# Editing a nanobody against a bacterial DUF2442 domain-containing protein

Target, a bacterial DUF2442 domain-containing protein: MNPRVKFVNPTNNYQLMLEFTNGEWGVYDCKHLLNDGAYQAWRDIDYFRQVTVADGTLKWPQQQTINPDTLYLDSHKQ

Starting nanobody, numbered sequentially along the chain: QVQLQESGGGVVGPGGSLRLACAFSGRIDSRYVMAWFRQTPGEERDFVAAISWSSGRASYGDFVEGRFTITRDNAKNTVNLQMNFLKPEDTADYYCAAFLRRPSGNAQNYWGQGTQVTVSS

Predicted starting complex, target first:
Amino acid sequence: MNPRVKFVNPTNNYQLMLEFTNGEWGVYDCKHLLNDGAYQAWRDIDYFRQVTVADGTLKWPQQQTINPDTLYLDSHKQ
Amino acid sequence: QVQLQESGGGVVGPGGSLRLACAFSGRIDSRYVMAWFRQTPGEERDFVAAISWSSGRASYGDFVEGRFTITRDNAKNTVNLQMNFLKPEDTADYYCAAFLRRPSGNAQNYWGQGTQVTVSS
């Protein structure tokens, strides 16, 4: 089971700085998702910044989410 | 409340080294992750490195490829970025940042004003 996100910090450029339960942290780039209809609300950067950690992943007020394994595996860690 | 001041930028030849420092005023503690980002004109800010203030655990962007090292100095209230084997593509404004560790994105984060690094032949 991959580590789950614990803390989140959105930037002004659709990147998310994340810390995971195993102490790793990195950056997840959301820019490629802006063209996906499921994430159209993110085009308002103030809305994008309203992200919270819930249920081992990220949720936005209109229930957008990211698969928790994708979030961990695709974040830039090293 | 927290103010960040970068220093150590400059001009260096390819393969050279620079050490950036970020001094902060105000209280930085276990609530924060300290980070470096960089930006070239017309580009987005890219993640370079970050370090948890409490644990000292570091993480790096892919382009770093083992060439940079982020460290903290609790006594001096500073975060440093040692940059080795510099390439022309490392030319950028480098920004220090403090990010609050919370399960919510509504926290205020702090940014410095940047220091220029130029790698030229």

All structures and outcomes here are predictions, and none comes from a binding measurement.

## V33F/S52R/R102L

The V33F/S52R/R102L variant is predicted to bind the target better than the starting design. In CDR1, Phe33 keeps valine's contact with target Trp25 and also reaches Met17. In CDR2, Ser52 only grazes Trp25, whereas Arg52 lies against it, forms a salt bridge with target Glu19 and hydrogen-bonds to the Gly23 backbone. In CDR3, position 102 loses its backbone hydrogen bond to target Val8, which binder Gly105 takes over as the pose shifts. Fuller coverage of this strand surface may explain the gain. All three edits enter the parent sequence, the basis for subsequent variants.

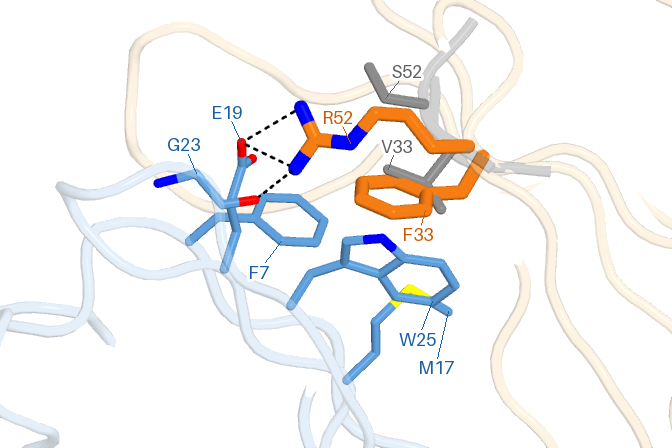
V33F and S52R near target Met17, Glu19, Gly23 and Trp25, with old side chains gray, new ones orange and target residues blue. The close-ups each come from a single predicted structure, whose polar contacts are dashed; the description keeps to bonds found in a majority of the models.

## R52W/S59T/N109F

R52W/S59T/N109F in the binder is expected to lower affinity sharply, and no reliable pose emerges. Tryptophan cannot reproduce Arg52's salt bridge, and phenylalanine cannot make Asn109's hydrogen bond to target Asn9. Threonine adds a branch where Ser59 touches target Trp25. The three effects cannot be separated, and the parent sequence stays.

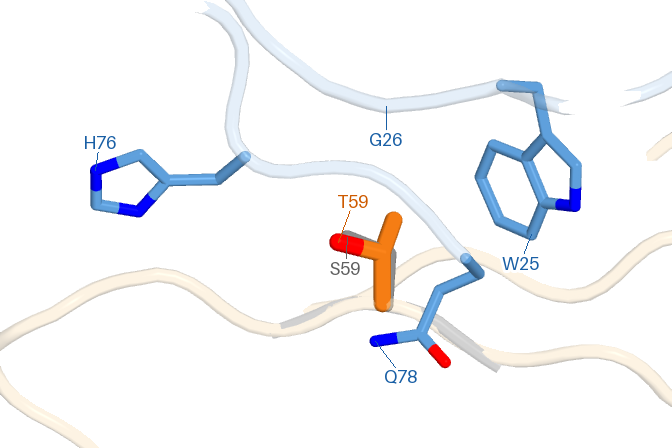
S59T near target Trp25 and Gln78, with the variant overlaid on the earlier pose.

## S59E/R101K/A107K

Flagging S59E/R101K/A107K: probably far looser than the parent sequence, with no credible docking. Charges replace Ser59, beside target Trp25, and Ala107, against target Phe7 and Asn9, where burying them may be costly. Lys101 keeps its charge but lacks the flat guanidinium group of arginine, a residue suited to both target Phe7 and Glu19.

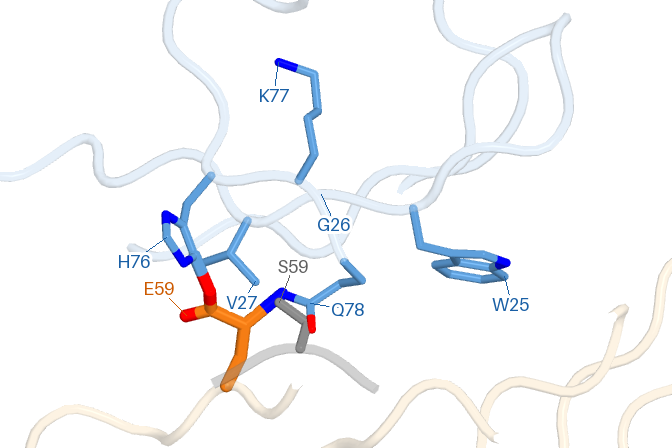
S59E near target Trp25, Val27 and Gln78.

## R52P/N106A/A107L

The R52P/N106A/A107L variant is predicted to bind much worse and finds no dependable pose. Proline removes Arg52's polar contacts and may distort CDR2. Asn106 only brushes the target in the parent sequence, while leucine enlarges the side chain facing target Phe7 and Asn9. No single edit can be blamed.

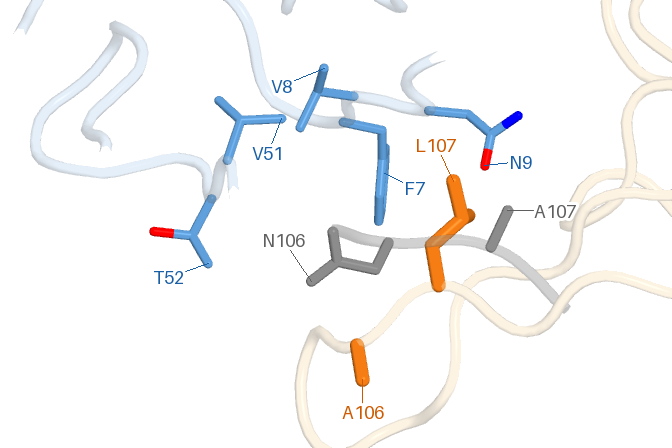
A107L and N106A near target Phe7, Val8, Asn9 and Val51.

## I51L

I51L in the binder is expected to leave affinity about the same. Either isomer makes only glancing contact with target Trp25, which probably explains the indifference. Binder Asn106 gains a hydrogen bond to the target Val51 backbone without evident benefit, and the parent sequence keeps Ile51.

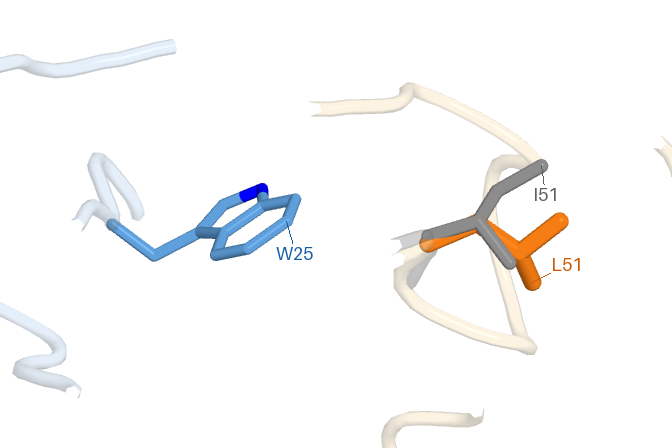
I51L near target Trp25.

## F33L/N109L

Flagging F33L/N109L: probably much looser than the parent sequence, and its placement is uncertain. Leu33 is still hydrophobic but lacks the ring that spans target Met17 and Trp25. Leu109 is close to asparagine in size but cannot hydrogen-bond to target Asn9. Either loss could be responsible.

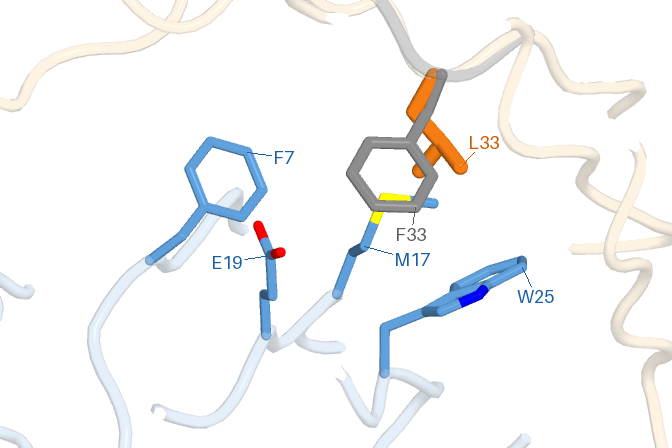
F33L near target Met17 and Trp25, with the variant superimposed on the earlier pose.

## R52Y

The R52Y variant is predicted to bind far worse, with no trustworthy pose. This single edit removes the arginine that links target Glu19, Gly23 and Trp25. Tyrosine has no charge, and its rigid ring may fit poorly where a flexible chain lies, so the lost salt bridge need not be the whole cause.

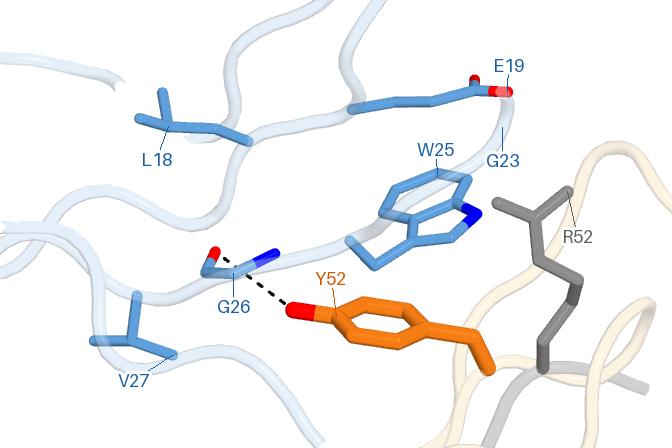
R52Y near target Glu19, Gly23 and Trp25.

## R57S

R57S in the binder is expected to raise affinity. CDR2 Arg57 makes only marginal contact with target Trp25 and Gln78, whereas serine hydrogen-bonds to Trp25. A short polar group seems to suit this spot better than a long, little-used charged one. Elsewhere, binder Arg101 packs against target Glu19 and Asn106 bonds to the Val51 backbone, while binder Asp62 loses its bond to target His76. Ser57 joins the parent sequence.

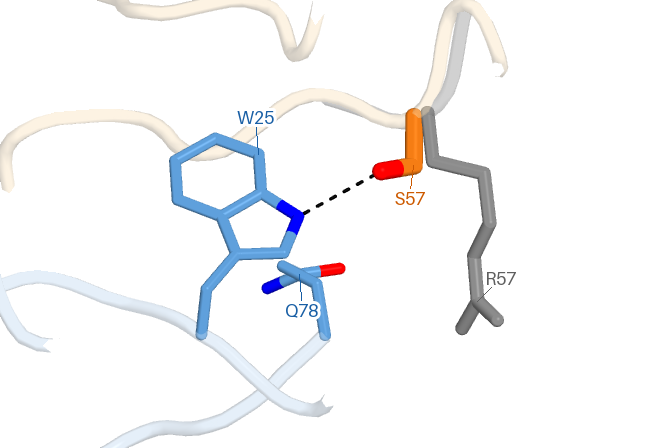
R57S near target Trp25 and Gln78.

## L102S/N106Y

Flagging L102S/N106Y: probably looser than the parent sequence. Leu102 has no lasting target contact, while Ser102 pairs its backbone with target Val8. Tyr106 trades asparagine's bond to the target Val51 backbone for packing and a hydrogen bond with Gln50. The pose shifts, and binder Gly105 loses Val8 while Ala107 leaves target Phe7. The new contacts apparently do not repay this rearrangement.

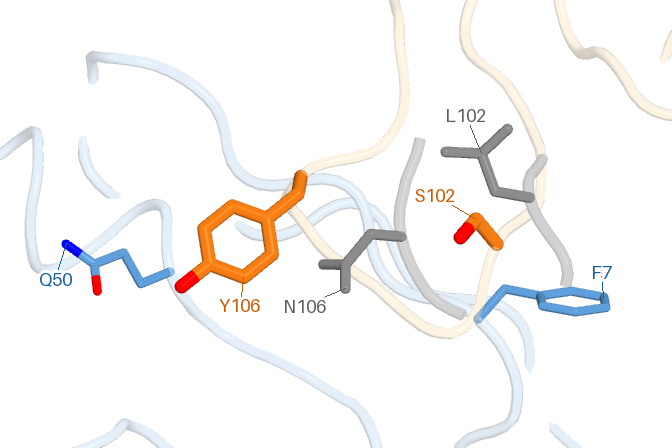
N106Y and L102S with target Phe7 and Gln50, the old binder overlaid on the new pose.

## R101E/N106S/N109I

The R101E/N106S/N109I variant is predicted to bind much worse and has no convincing pose. Glu101 puts a negative charge where arginine pairs with target Glu19, making repulsion plausible. Ser106 may be too short to reach the target Val51 backbone, and Ile109 cannot keep the hydrogen bond to target Asn9.

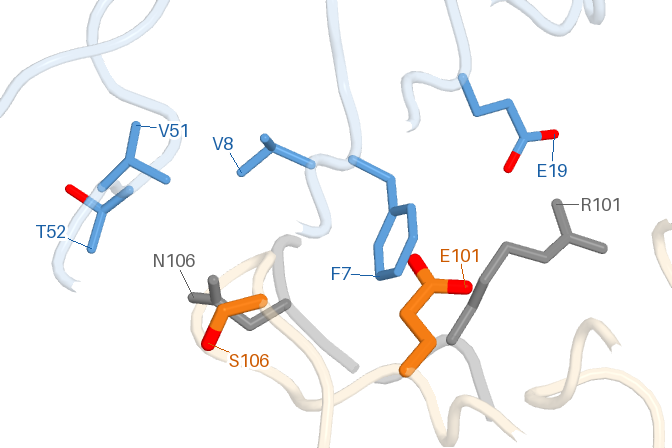
R101E and N106S near target Phe7, Glu19 and Val51.

## R52G/F99Y/A107M

R52G/F99Y/A107M in the binder is expected to lower affinity greatly, leaving the pose unresolved. Glycine removes all of Arg52's side-chain contacts. Tyrosine adds a hydroxyl to the ring resting on target Asn9 and Met17, and methionine lengthens the side chain beside target Phe7. Their individual shares are unknown.

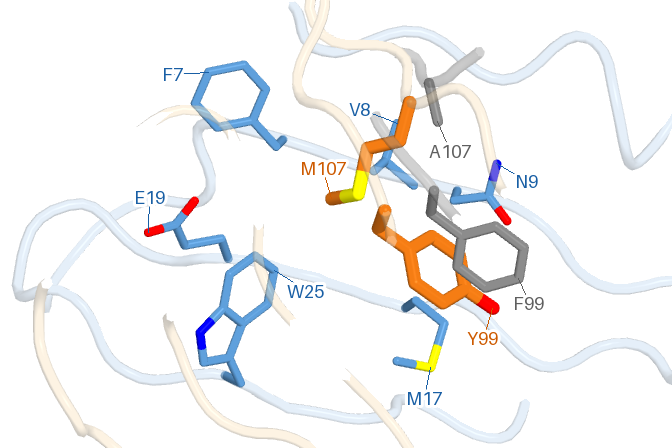
A107M and F99Y near target Phe7, Asn9 and Met17.

## G105Y

Flagging G105Y: probably far looser than the parent sequence. Gly105 pairs its backbone with target Val8, whereas Tyr105 pairs with Val51 and rests on Arg49 in a shifted pose. Binder Asn106 loses target Val51, and Ala107 loses Phe7. Despite new contacts elsewhere, the result suggests that CDR3 needs glycine's small size or flexibility to sit against this strand.

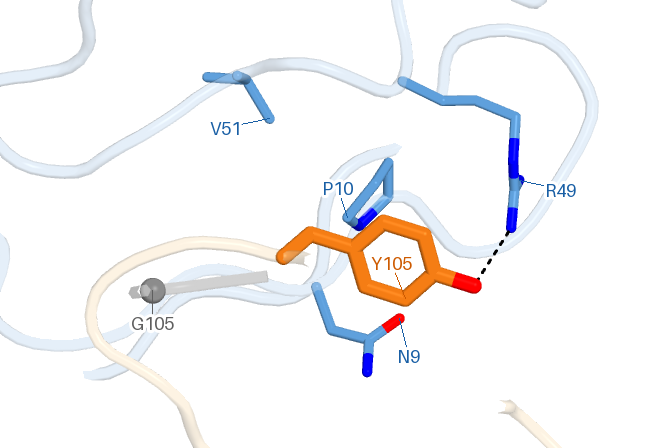
G105Y near target Asn9, Arg49 and Val51, with the old binder placed on the new pose.

## S59Y/R101P/G105F

The S59Y/R101P/G105F variant is predicted to bind far worse, without a reliable pose. Phe105 again puts a ring in place of the glycine at target Val8. Proline removes Arg101's contacts with target Phe7 and Glu19, and tyrosine may crowd the space Ser59 occupies by target Trp25 and Gln78.

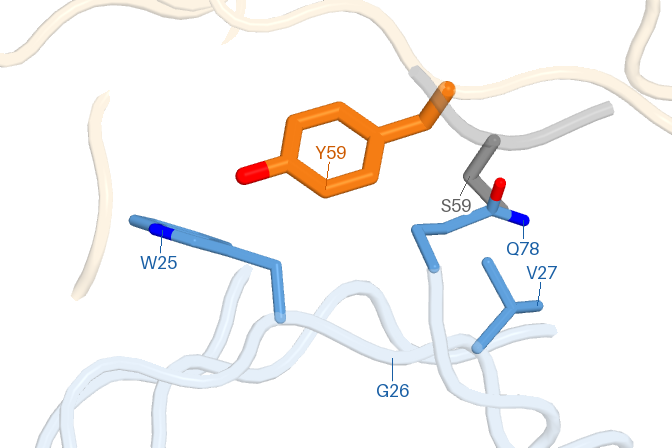
S59Y near target Trp25, Val27 and Gln78.

## R52N/F99M

R52N/F99M in the binder is expected to leave affinity roughly intact. Asn52 still lies against target Trp25 but loses the bonds to Glu19 and Gly23. Met99 keeps phenylalanine's contact with target Met17 and drops Asn9. The contacts do not explain why these losses cost so little, but the salt bridge at 52 appears dispensable in this combination. The parent sequence is unchanged.

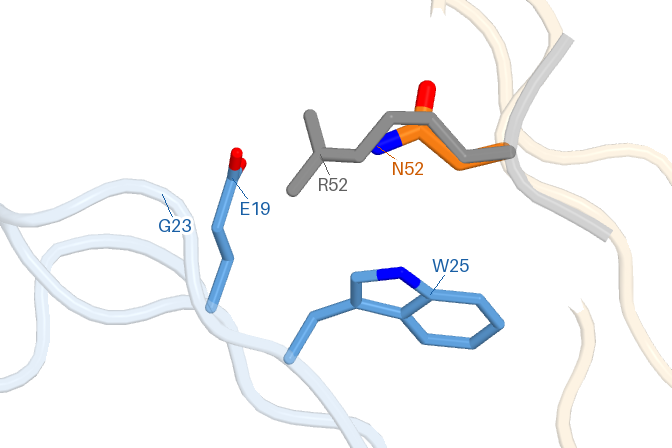
R52N near target Glu19, Gly23 and Trp25.

## F33Y/R52T/A58L

Flagging F33Y/R52T/A58L: probably much looser than the parent sequence. Phe33 contacts target Phe7, Met17 and Trp25, while Tyr33 keeps only Trp25 and adds Glu19. Thr52 loses arginine's polar bonds and scarcely reaches Trp25, and binder Ser57 loses its bond to that ring. Unlike alanine, Leu58 packs and pairs its backbone with target Gln78. That gain at the chain's end seems too little to offset weaker coverage of Met17 and Trp25.

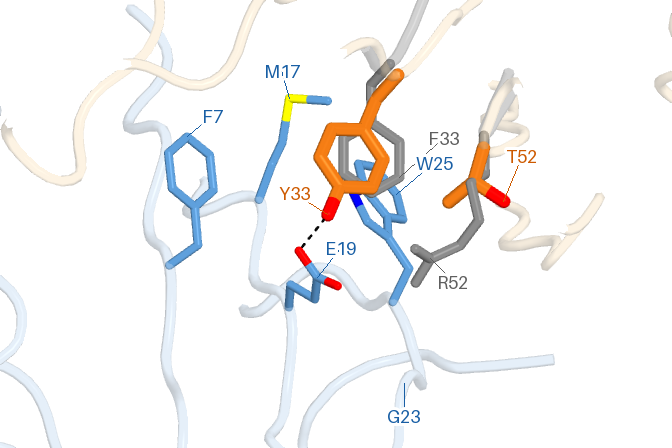
F33Y and R52T near target Phe7, Met17, Glu19 and Trp25.

## S57T/A107F

The S57T/A107F variant is predicted to bind the target better. Thr57 preserves serine's hydrogen bond to target Trp25. Phe107 keeps alanine's contacts with target Phe7 and Asn9 and extends to Val8 and Met17, although binder Asn106 loses its bond to target Val51. Broader packing by the ring is a plausible source of the gain, but neither edit is tested alone. Both are carried forward.

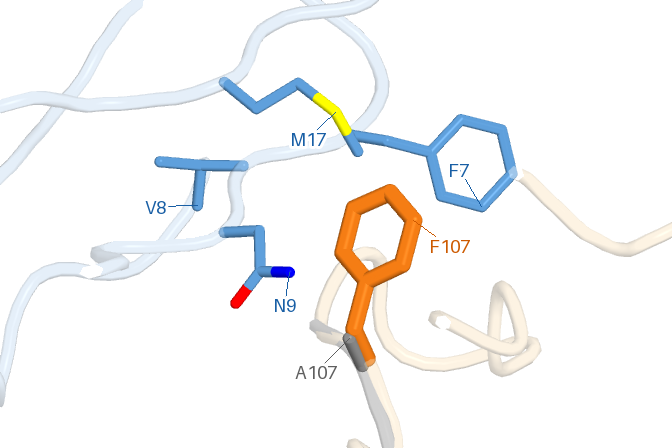
A107F near target Phe7, Val8, Asn9 and Met17.

## What the target wants from a binder

The best design carries V33F/S52R/R57T/R102L/A107F, has a confidently modelled interface and is predicted to bind far better than the start.

Final sequence: QVQLQESGGGVVGPGGSLRLACAFSGRIDSRYFMAWFRQTPGEERDFVAAIRWSSGTASYGDFVEGRFTITRDNAKNTVNLQMNFLKPEDTADYYCAAFLRLPSGNFQNYWGQGTQVTVSS

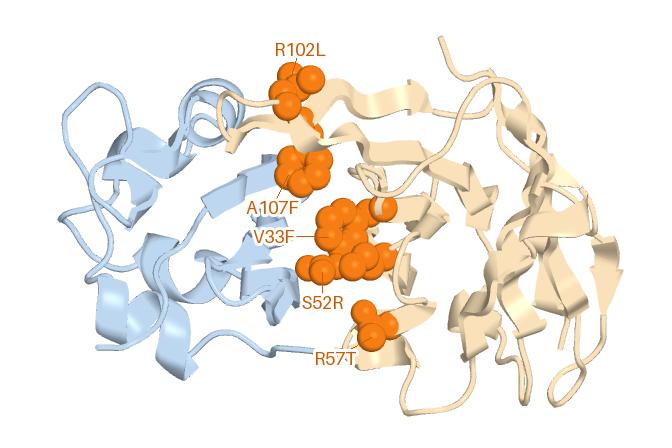
The final complex, with the target pale blue, the binder pale orange and side chains that differ from the start as orange spheres.

The predictions favor hydrophobic coverage of the target's strand surface at Phe7, Met17 and Trp25. Phenylalanines at binder positions 33, 99 and 107 supply it, all meeting Met17. Around target Trp25, they favor a short hydroxyl side chain at 57, with Ser59 retained. Arg52 and Arg101 both pack against aromatic target residues and pair with Glu19, although Asn52 is tolerated alongside Met99.

Along the target's Val8 and Asn9, the favored designs keep Gly105 for backbone pairing and Asn109 for a side-chain hydrogen bond. Framework residues 37 and 44–47 complete the interface, including a salt bridge from binder Glu44 to target Arg49, but are never edited.

The clearest edits to avoid are tyrosine at 52 or 105, each predicted to be very damaging alone. Replacing Ser59, Arg101 or Asn109 also looks unfavorable, though that evidence comes only from combined edits. New contacts that come with displacing CDR3 from its seat on target Phe7 and Val8 are not predicted to pay off.